The starting design is a 64-residue minibinder that lays its first strand alongside a strand of its target, 2-dehydro-3-deoxygalactonokinase from Klebsiella pneumoniae.

Target sequence: MIGSDAGWQPVPYLACPLALEALNGQLYEVAEKVWIVPGLKVAQAADYDVMRGEETQLLGAWQLMPAECYVMPGTHCKWVQVQNGVVRQFATAMTGELHHLLLNHSLLGQQLPAQFPDEASFALGIEKGLNQPALLSGLFSARAARVLGSLAATSVSDYLSGLLIGAEVATFSERYRASRVVLVGEHSLNARYQQAMAARGLAVSCCSGEAAFSFGYSEDD

Starting binder sequence: EDAFVLFVEEGPYDFFIYKSEDNSKPVSVVKRDKKRRDYKSVSLPAEGLSMEEIVAKSKREVKF

Predicted starting complex, target first:
Amino acid sequence: MIGSDAGWQPVPYLACPLALEALNGQLYEVAEKVWIVPGLKVAQAADYDVMRGEETQLLGAWQLMPAECYVMPGTHCKWVQVQNGVVRQFATAMTGELHHLLLNHSLLGQQLPAQFPDEASFALGIEKGLNQPALLSGLFSARAARVLGSLAATSVSDYLSGLLIGAEVATFSERYRASRVVLVGEHSLNARYQQAMAARGLAVSCCSGEAAFSFGYSEDD
Amino acid sequence: EDAFVLFVEEGPYDFFIYKSEDNSKPVSVVKRDKKRRDYKSVSLPAEGLSMEEIVAKSKREVKF
Repeated sequence: MIGSDAGWQPVPYLACPLALEALNGQLYEVAEKVWIVPGLKVAQAADYDVMRGEETQLLGAWQLMPAECYVMPGTHCKWVQVQNGVVRQFATAMTGELHHLLLNHSLLGQQLPAQFPDEASFALGIEKGLNQPALLSGLFSARAARVLGSLAATSVSDYLSGLLIGAEVATFSERYRASRVVLVGEHSLNARYQQAMAARGLAVSCCSGEAAFSFGYSEDD
Repeated sequence: EDAFVLFVEEGPYDFFIYKSEDNSKPVSVVKRDKKRRDYKSVSLPAEGLSMEEIVAKSKREVKF
């Protein structure tokens, strides 16, 4: 075991349901004044999920902007249901990773030119994803629209992003019966999710991921 | 899920250090005043550094 990762040993995940206030007492001390933050898990009734890293943002966001549904966009986007300060459940959408894989490692992205921002294509993707969130058939529309000339080859990235985010928003807002969401993350990615959520009729508030980090685990923790 | 967060206290300051499992990637560090009046976020190169070295580097290099 090479010493570069000696202090980064895995610690047990904390199972939902979990009171957010309890996170303070669950830090794993690895040296004087240094703790590892444990991640969260769901492992019941064939529902399997984990987060590690996002729980710190979740705690800070809850302290800044109390709410019952939090969404942390990213490579693996987390949707979290909170009731009375208790994390009841969460689920992960691999939206950022899938966008990257489809563009760079699938036929949908083969031989594409440089991609340019295209708000209209992003909005069309959102509409498609919200209305038809079953992605196995929906993803092919990106290739078909390009082949048929209805989608510019330079706009596939934004169409695909809208398609994935739209499908995610439709799926998880329905699963969690969410009408109000706090988005926690980077400003530009929050804005993209906010557009899809607005098109779905959700009320949205935004919290920067950095601000959320800065409020987690205070000295009273 | 493939990351770690360290919480570190030093004097009037707290640090949150986020490290992915990819050791070639930099760490993200948020330094905060304990009264939460101010914070700073930076990305620090950490390839080849131990946890103790990353903590020391964060304390040394992240400034308001």

All structures and binding effects here are computed predictions, not experimental findings. Binder Val5, Phe7 and Glu9 form backbone hydrogen bonds with target Val37, Trp35 and Lys33, respectively. Binder Phe16, Tyr18 and Val30 gather around target Phe213, while binder Phe4, Leu6 and Met51 meet target Trp8. Each trial mutates the reference, meaning the best design so far.

Should the binder take glycine in place of Glu1, tyrosine in place of both Phe4 and Met51, and leucine in place of Tyr18, recognition of the target is predicted to deteriorate. Met51 lies against target Gly7, Trp8 and Val30, whereas the tyrosine reaches only Val34. Binder Tyr4 and Leu18 retain target Trp8 and Phe213, respectively, so lost packing at position 51 may contribute.

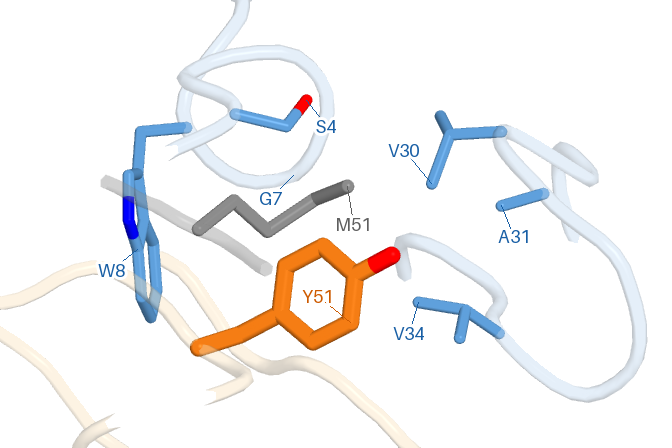
Tyrosine (orange) in place of binder Met51 (gray), with target residues including Trp8, Val30 and Val34 in blue. These views use one predicted model apiece and draw its polar contacts as dashes; the text goes by what most predictions agree on, which may be fewer bonds.

Aspartate in place of Leu6, methionine in place of both Phe16 and Val30, and alanine in place of Glu21, compared with the reference, produce far looser predicted binding. No reliable pose emerges. Plausible costs include putting a charge where leucine meets target Trp8, Val34 and Ile36, and removing a salt bridge to target Arg52.

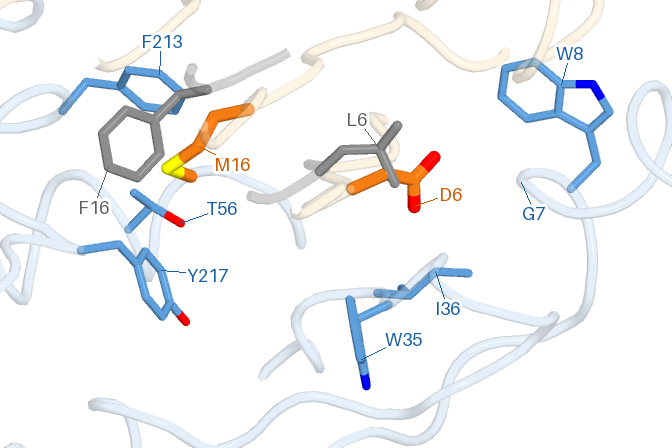
Methionine in place of binder Phe16 and aspartate in place of Leu6, with target Trp8, Ile36 and Phe213.

The next trial puts glutamate in place of Asp2, tyrosine in place of both Phe4 and Met51, and phenylalanine in place of Pro26, which helps predicted binding. The pose shifts toward new contacts with the target's N-terminal loop. Binder Glu2 hydrogen-bonds to the target Met1 backbone, and binder Tyr4 meets target Ile2. Binder Tyr51 lies against target Ile2, Ser4 and Val30 and hydrogen-bonds to the Gly3 and Val30 backbones. Position 26 stays out of steady contact. Both tyrosines also appear in the first trial, so any benefit from them seems to depend on context. This design becomes the reference.

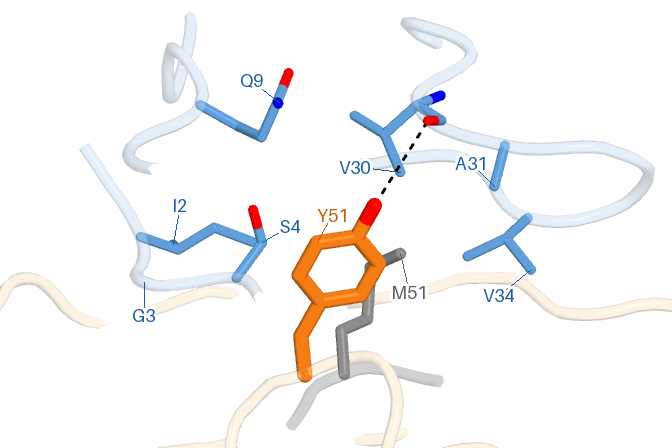
Tyrosine in place of binder Met51, with target Ile2, Gly3, Ser4 and Val30.

Where the binder has tyrosine in place of Glu2 and asparagine in place of Tyr51, its predicted affinity slips. In a shifted pose, the new tyrosine leaves target Met1 for Arg52, Gly53 and Phe213. The small asparagine touches only target Trp8, and surrendering the ring's contacts probably outweighs those gains.

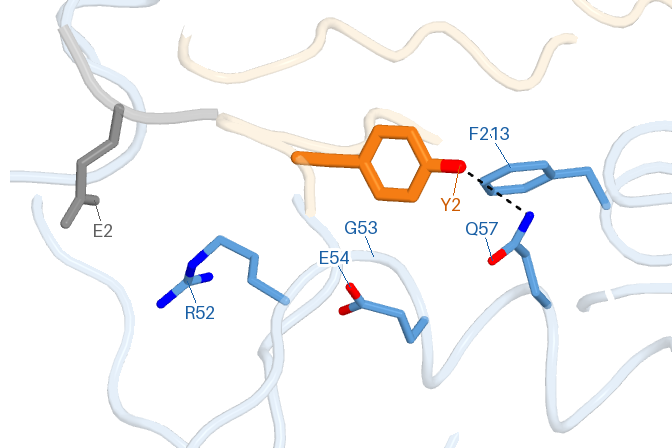
Tyrosine in place of binder Glu2, with the old binder overlaid on the new pose beside target Arg52, Gly53 and Phe213.

Threonine in place of Val5, with aspartate in place of Gly48, seems to hurt modelled binding. Threonine preserves the backbone pairing with target Val37 but loses Gly53 and Phe213, suggesting that a hydroxyl suits this site less than valine's methyl group. Position 48 has no steady target contact in either form, although an indirect effect remains possible.

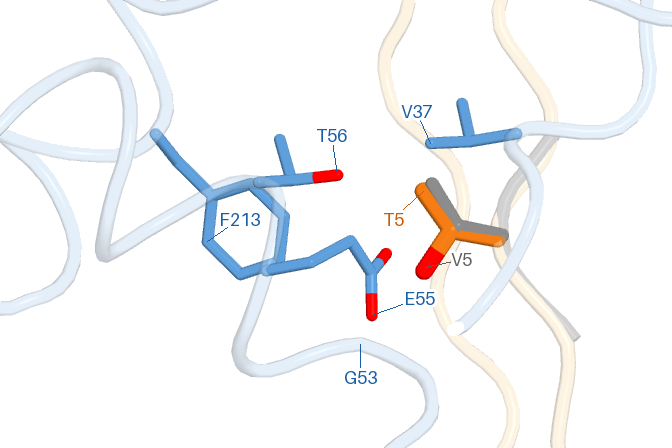
Threonine in place of binder Val5, with target Val37, Gly53 and Phe213.

In terms of predicted binding, tyrosine in place of Glu1 with glutamine in place of Phe7 is a large step backward. The pose shifts, and the tyrosine gains contact with target Thr75. Glutamine keeps target Trp35 but loses Leu27, a nonpolar neighbor that an aromatic ring probably covers better.

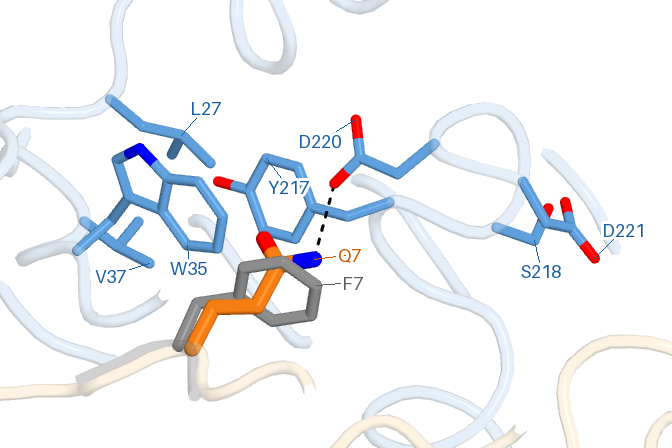
Glutamine in place of binder Phe7, with target Leu27 and Trp35.

Should methionine stand in place of Glu2 and serine in place of Arg32, recognition is expected to deteriorate sharply. Arginine's long, hydrogen-donating side chain bonds to the backbone of target Ser214, Gly216 and Tyr217, while serine makes no steady contact. The pose shifts, and methionine trades target Met1 for Gly53, Glu54, Gln57 and Phe213, apparently without compensating.

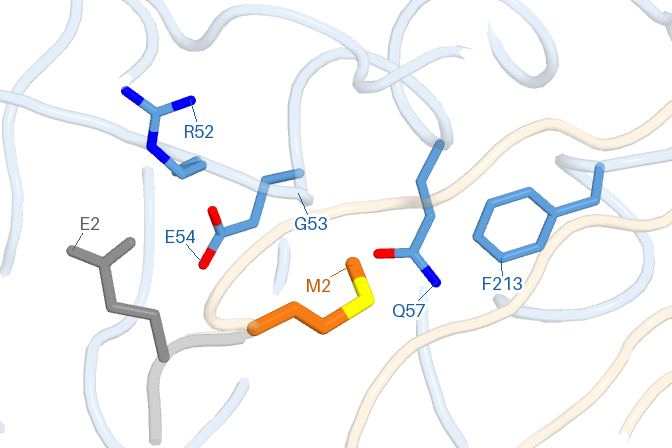
Methionine in place of binder Glu2, with the old binder overlaid on the new pose beside target Gly53, Glu54 and Phe213.

Glutamate in place of Ala3, alanine in place of Val5, and serine in place of both Asp22 and Tyr51 produce far looser predicted binding than the reference. Every mutated position loses something. Glutamate forfeits a backbone hydrogen bond with target Arg52, and alanine falls short of target Gly53 and Phe213. Binder Ser22 loses a hydrogen bond to target Thr75, and binder Ser51 touches only target Trp8.

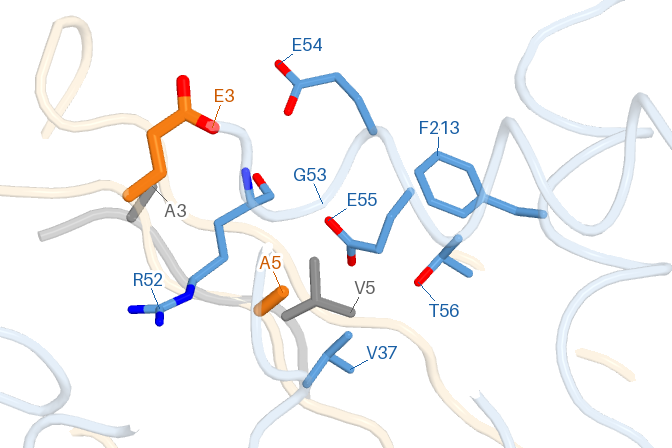
Alanine in place of binder Val5 and glutamate in place of Ala3, with target Val37, Arg52 and Phe213.

Another trial combines phenylalanine in place of Glu1, methionine in place of both Glu2 and Tyr4, and leucine in place of Tyr18, which hurts predicted binding. The new side chains find partners in target Thr75, Arg52, Trp8, Ile36 and Phe213. However, position 2 loses target Met1, and positions 4 and 51 lose target Ile2, suggesting that a hold on the N-terminal loop is worth more than added hydrophobic contact.

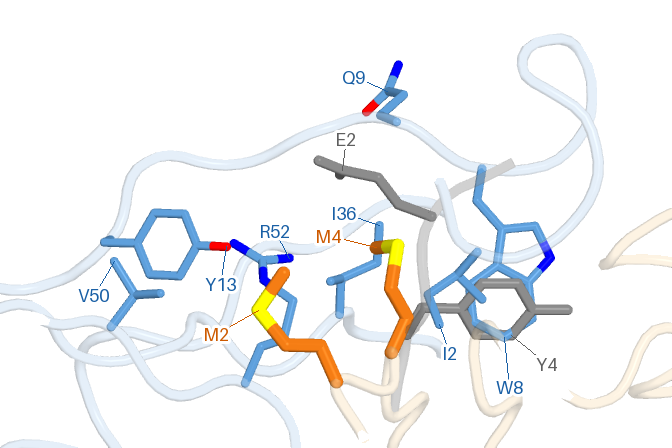
Methionine in place of binder Glu2 and Tyr4, with the old binder overlaid on the new pose beside target Ile2, Trp8 and Arg52.

Where tyrosine is in place of Phe7 and leucine in place of Phe16, the binder's predicted affinity climbs. Tyrosine keeps a ring against target Leu27 and Trp35. Leucine retains target Phe213 and gains Gly216 while giving up Thr56 and Tyr217. These modest contact changes do not clearly explain the gain, and neither mutation is tested alone. Both carry forward into the new reference.

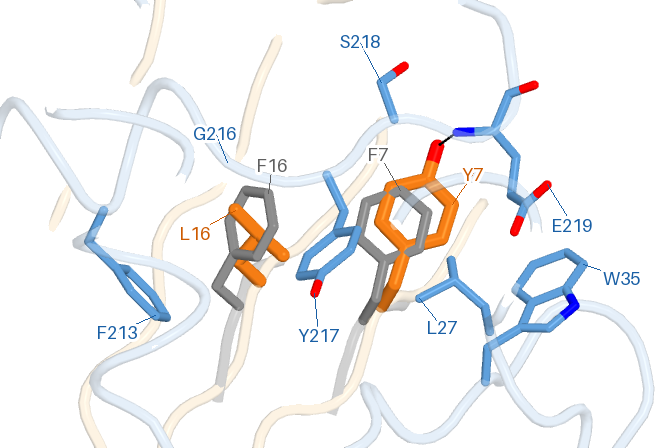
Tyrosine in place of binder Phe7 and leucine in place of Phe16, with target Leu27, Trp35, Phe213 and Gly216.

Threonine in place of Tyr7, asparagine in place of Asp14, tryptophan in place of Tyr18 and histidine in place of Arg32 seem to hurt modelled binding severely. The pose shifts, with threonine losing target Leu27, tryptophan losing target Gly53 and asparagine only grazing target Tyr217. Histidine makes none of arginine's hydrogen bonds. The losses at positions 7 and 32 echo those with glutamine and serine, making them likely contributors.

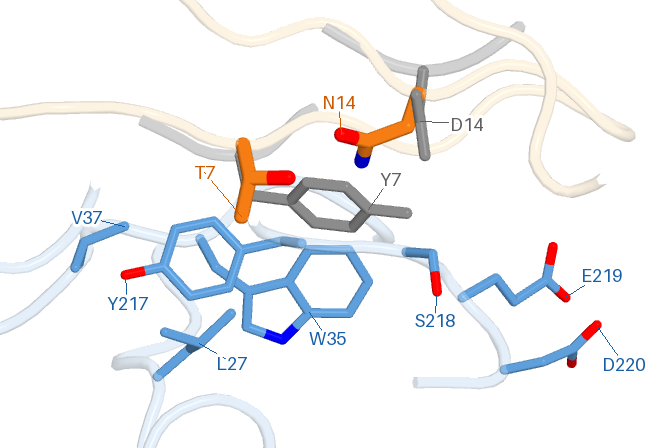
Threonine in place of binder Tyr7 and asparagine in place of Asp14, with target Leu27, Trp35 and Tyr217.

For predicted binding, tryptophan in place of Tyr4 with tyrosine in place of Glu52 is a major step backward. The complex cannot be modelled reliably. In the reference, binder Tyr4 touches target Ile2, and binder Glu52 hydrogen-bonds to target Ser4 and the Asp5 backbone despite sharing that aspartate's charge. Bulkier rings may disrupt this arrangement.

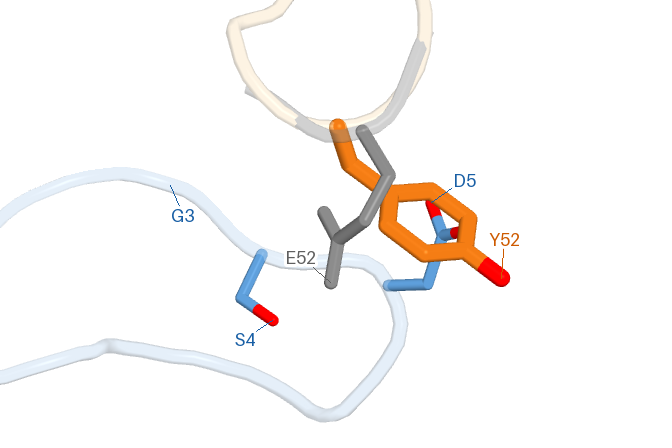
Tyrosine in place of binder Glu52, overlaid on the reference pose with target Gly3, Ser4 and Asp5.

Should alanine stand in place of Glu2 and isoleucine in place of Glu52, recognition is expected to deteriorate greatly. The pose is again too uncertain to interpret. In the current reference, binder Glu2 hydrogen-bonds to target Met1 and Tyr13 and forms a salt bridge with Arg52. Neither nonpolar replacement can supply a glutamate's side-chain bonds, which may explain the result.

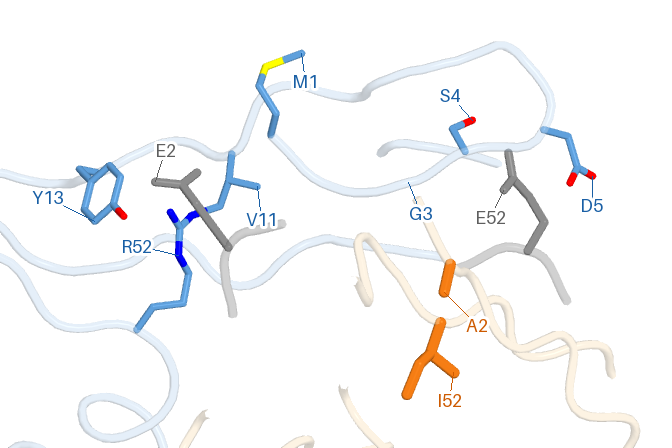
Alanine in place of binder Glu2 and isoleucine in place of Glu52, overlaid on the reference pose with target Met1, Ser4, Tyr13 and Arg52.

Tryptophan in place of Glu2, tyrosine in place of Val5, leucine in place of Tyr39 and lysine in place of Ser50 produce much looser predicted binding than the reference. In a shifted pose, tryptophan merely brushes target Arg52, and lysine loses serine's contacts with target Ser4 and Asp5. Tyrosine gains a hydrogen bond to target Thr56 but loses Phe213. Leucine's added contact with target Glu210 apparently cannot offset these losses.

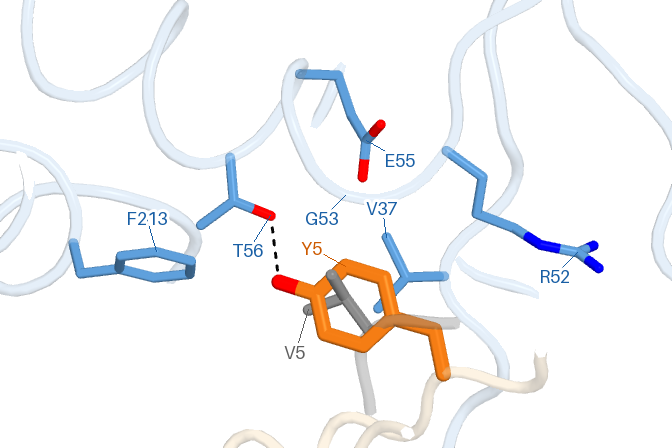
Tyrosine in place of binder Val5, with target Val37, Thr56 and Phe213.

A further trial puts phenylalanine in place of Glu1, glutamine in place of Val5, tryptophan in place of Tyr51 and aspartate in place of Glu53, which greatly hurts predicted binding. Phenylalanine loses target Ile2, Gly3 and Trp8, and glutamine exchanges target Phe213 for Thr56. Tryptophan keeps the nonpolar contacts at position 51 and adds target Trp8, but loses Ser4 and the backbone bond to Gly3. Aspartate avoids the like charge of target Asp5, evidently to little avail.

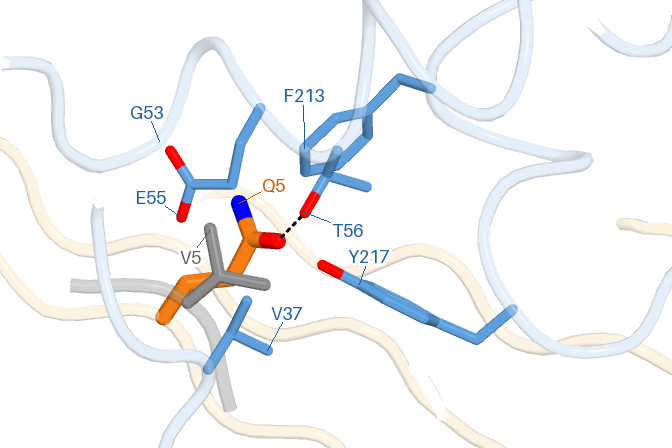
Glutamine in place of binder Val5, with target Val37, Thr56 and Phe213.

The best design overall comes from the tenth trial and carries Glu2, Tyr4, Tyr7, Leu16, Phe26 and Tyr51. Its predicted binding is far better than that of the starting design, and its interface is modelled with confidence.

Final binder sequence: EEAYVLYVEEGPYDFLIYKSEDNSKFVSVVKRDKKRRDYKSVSLPAEGLSYEEIVAKSKREVKF

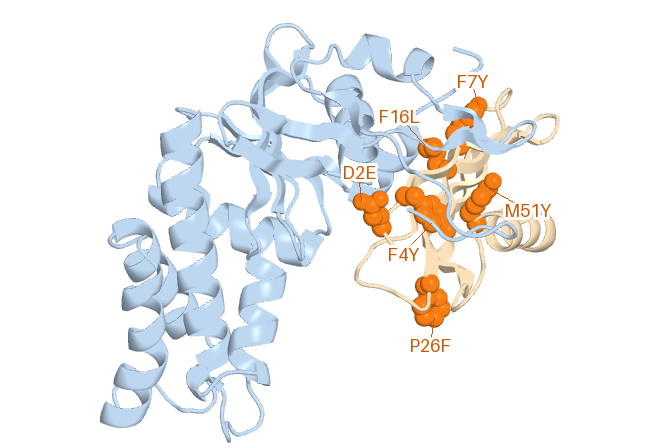
The final complex, with the target pale blue, the binder pale orange and side chains that differ from the start as orange spheres.

The predictions favor a binder strand paired with the target from Lys33 to Val37, with compact, nonpolar valine at position 5 reaching target Phe213 and an aromatic ring at position 7 covering target Leu27 and Trp35. Binder Leu16, Tyr18 and Val30 complete the hydrophobic surround of target Phe213, and binder Arg32 supplies long-reaching hydrogen bonds to the nearby backbone. The target's N-terminal loop appears best held by Tyr51 together with polar groups, notably binder Glu2, Ser50 and Glu52.

Because mutations are always tested in combination, these preferences remain inferences. The predictions disfavor smaller, bulkier or polar replacements for binder Val5, nonaromatic residues at position 7, shorter side chains at position 32, and hydrophobic replacements for binder Glu2 or Glu52, even where a mutation adds contacts.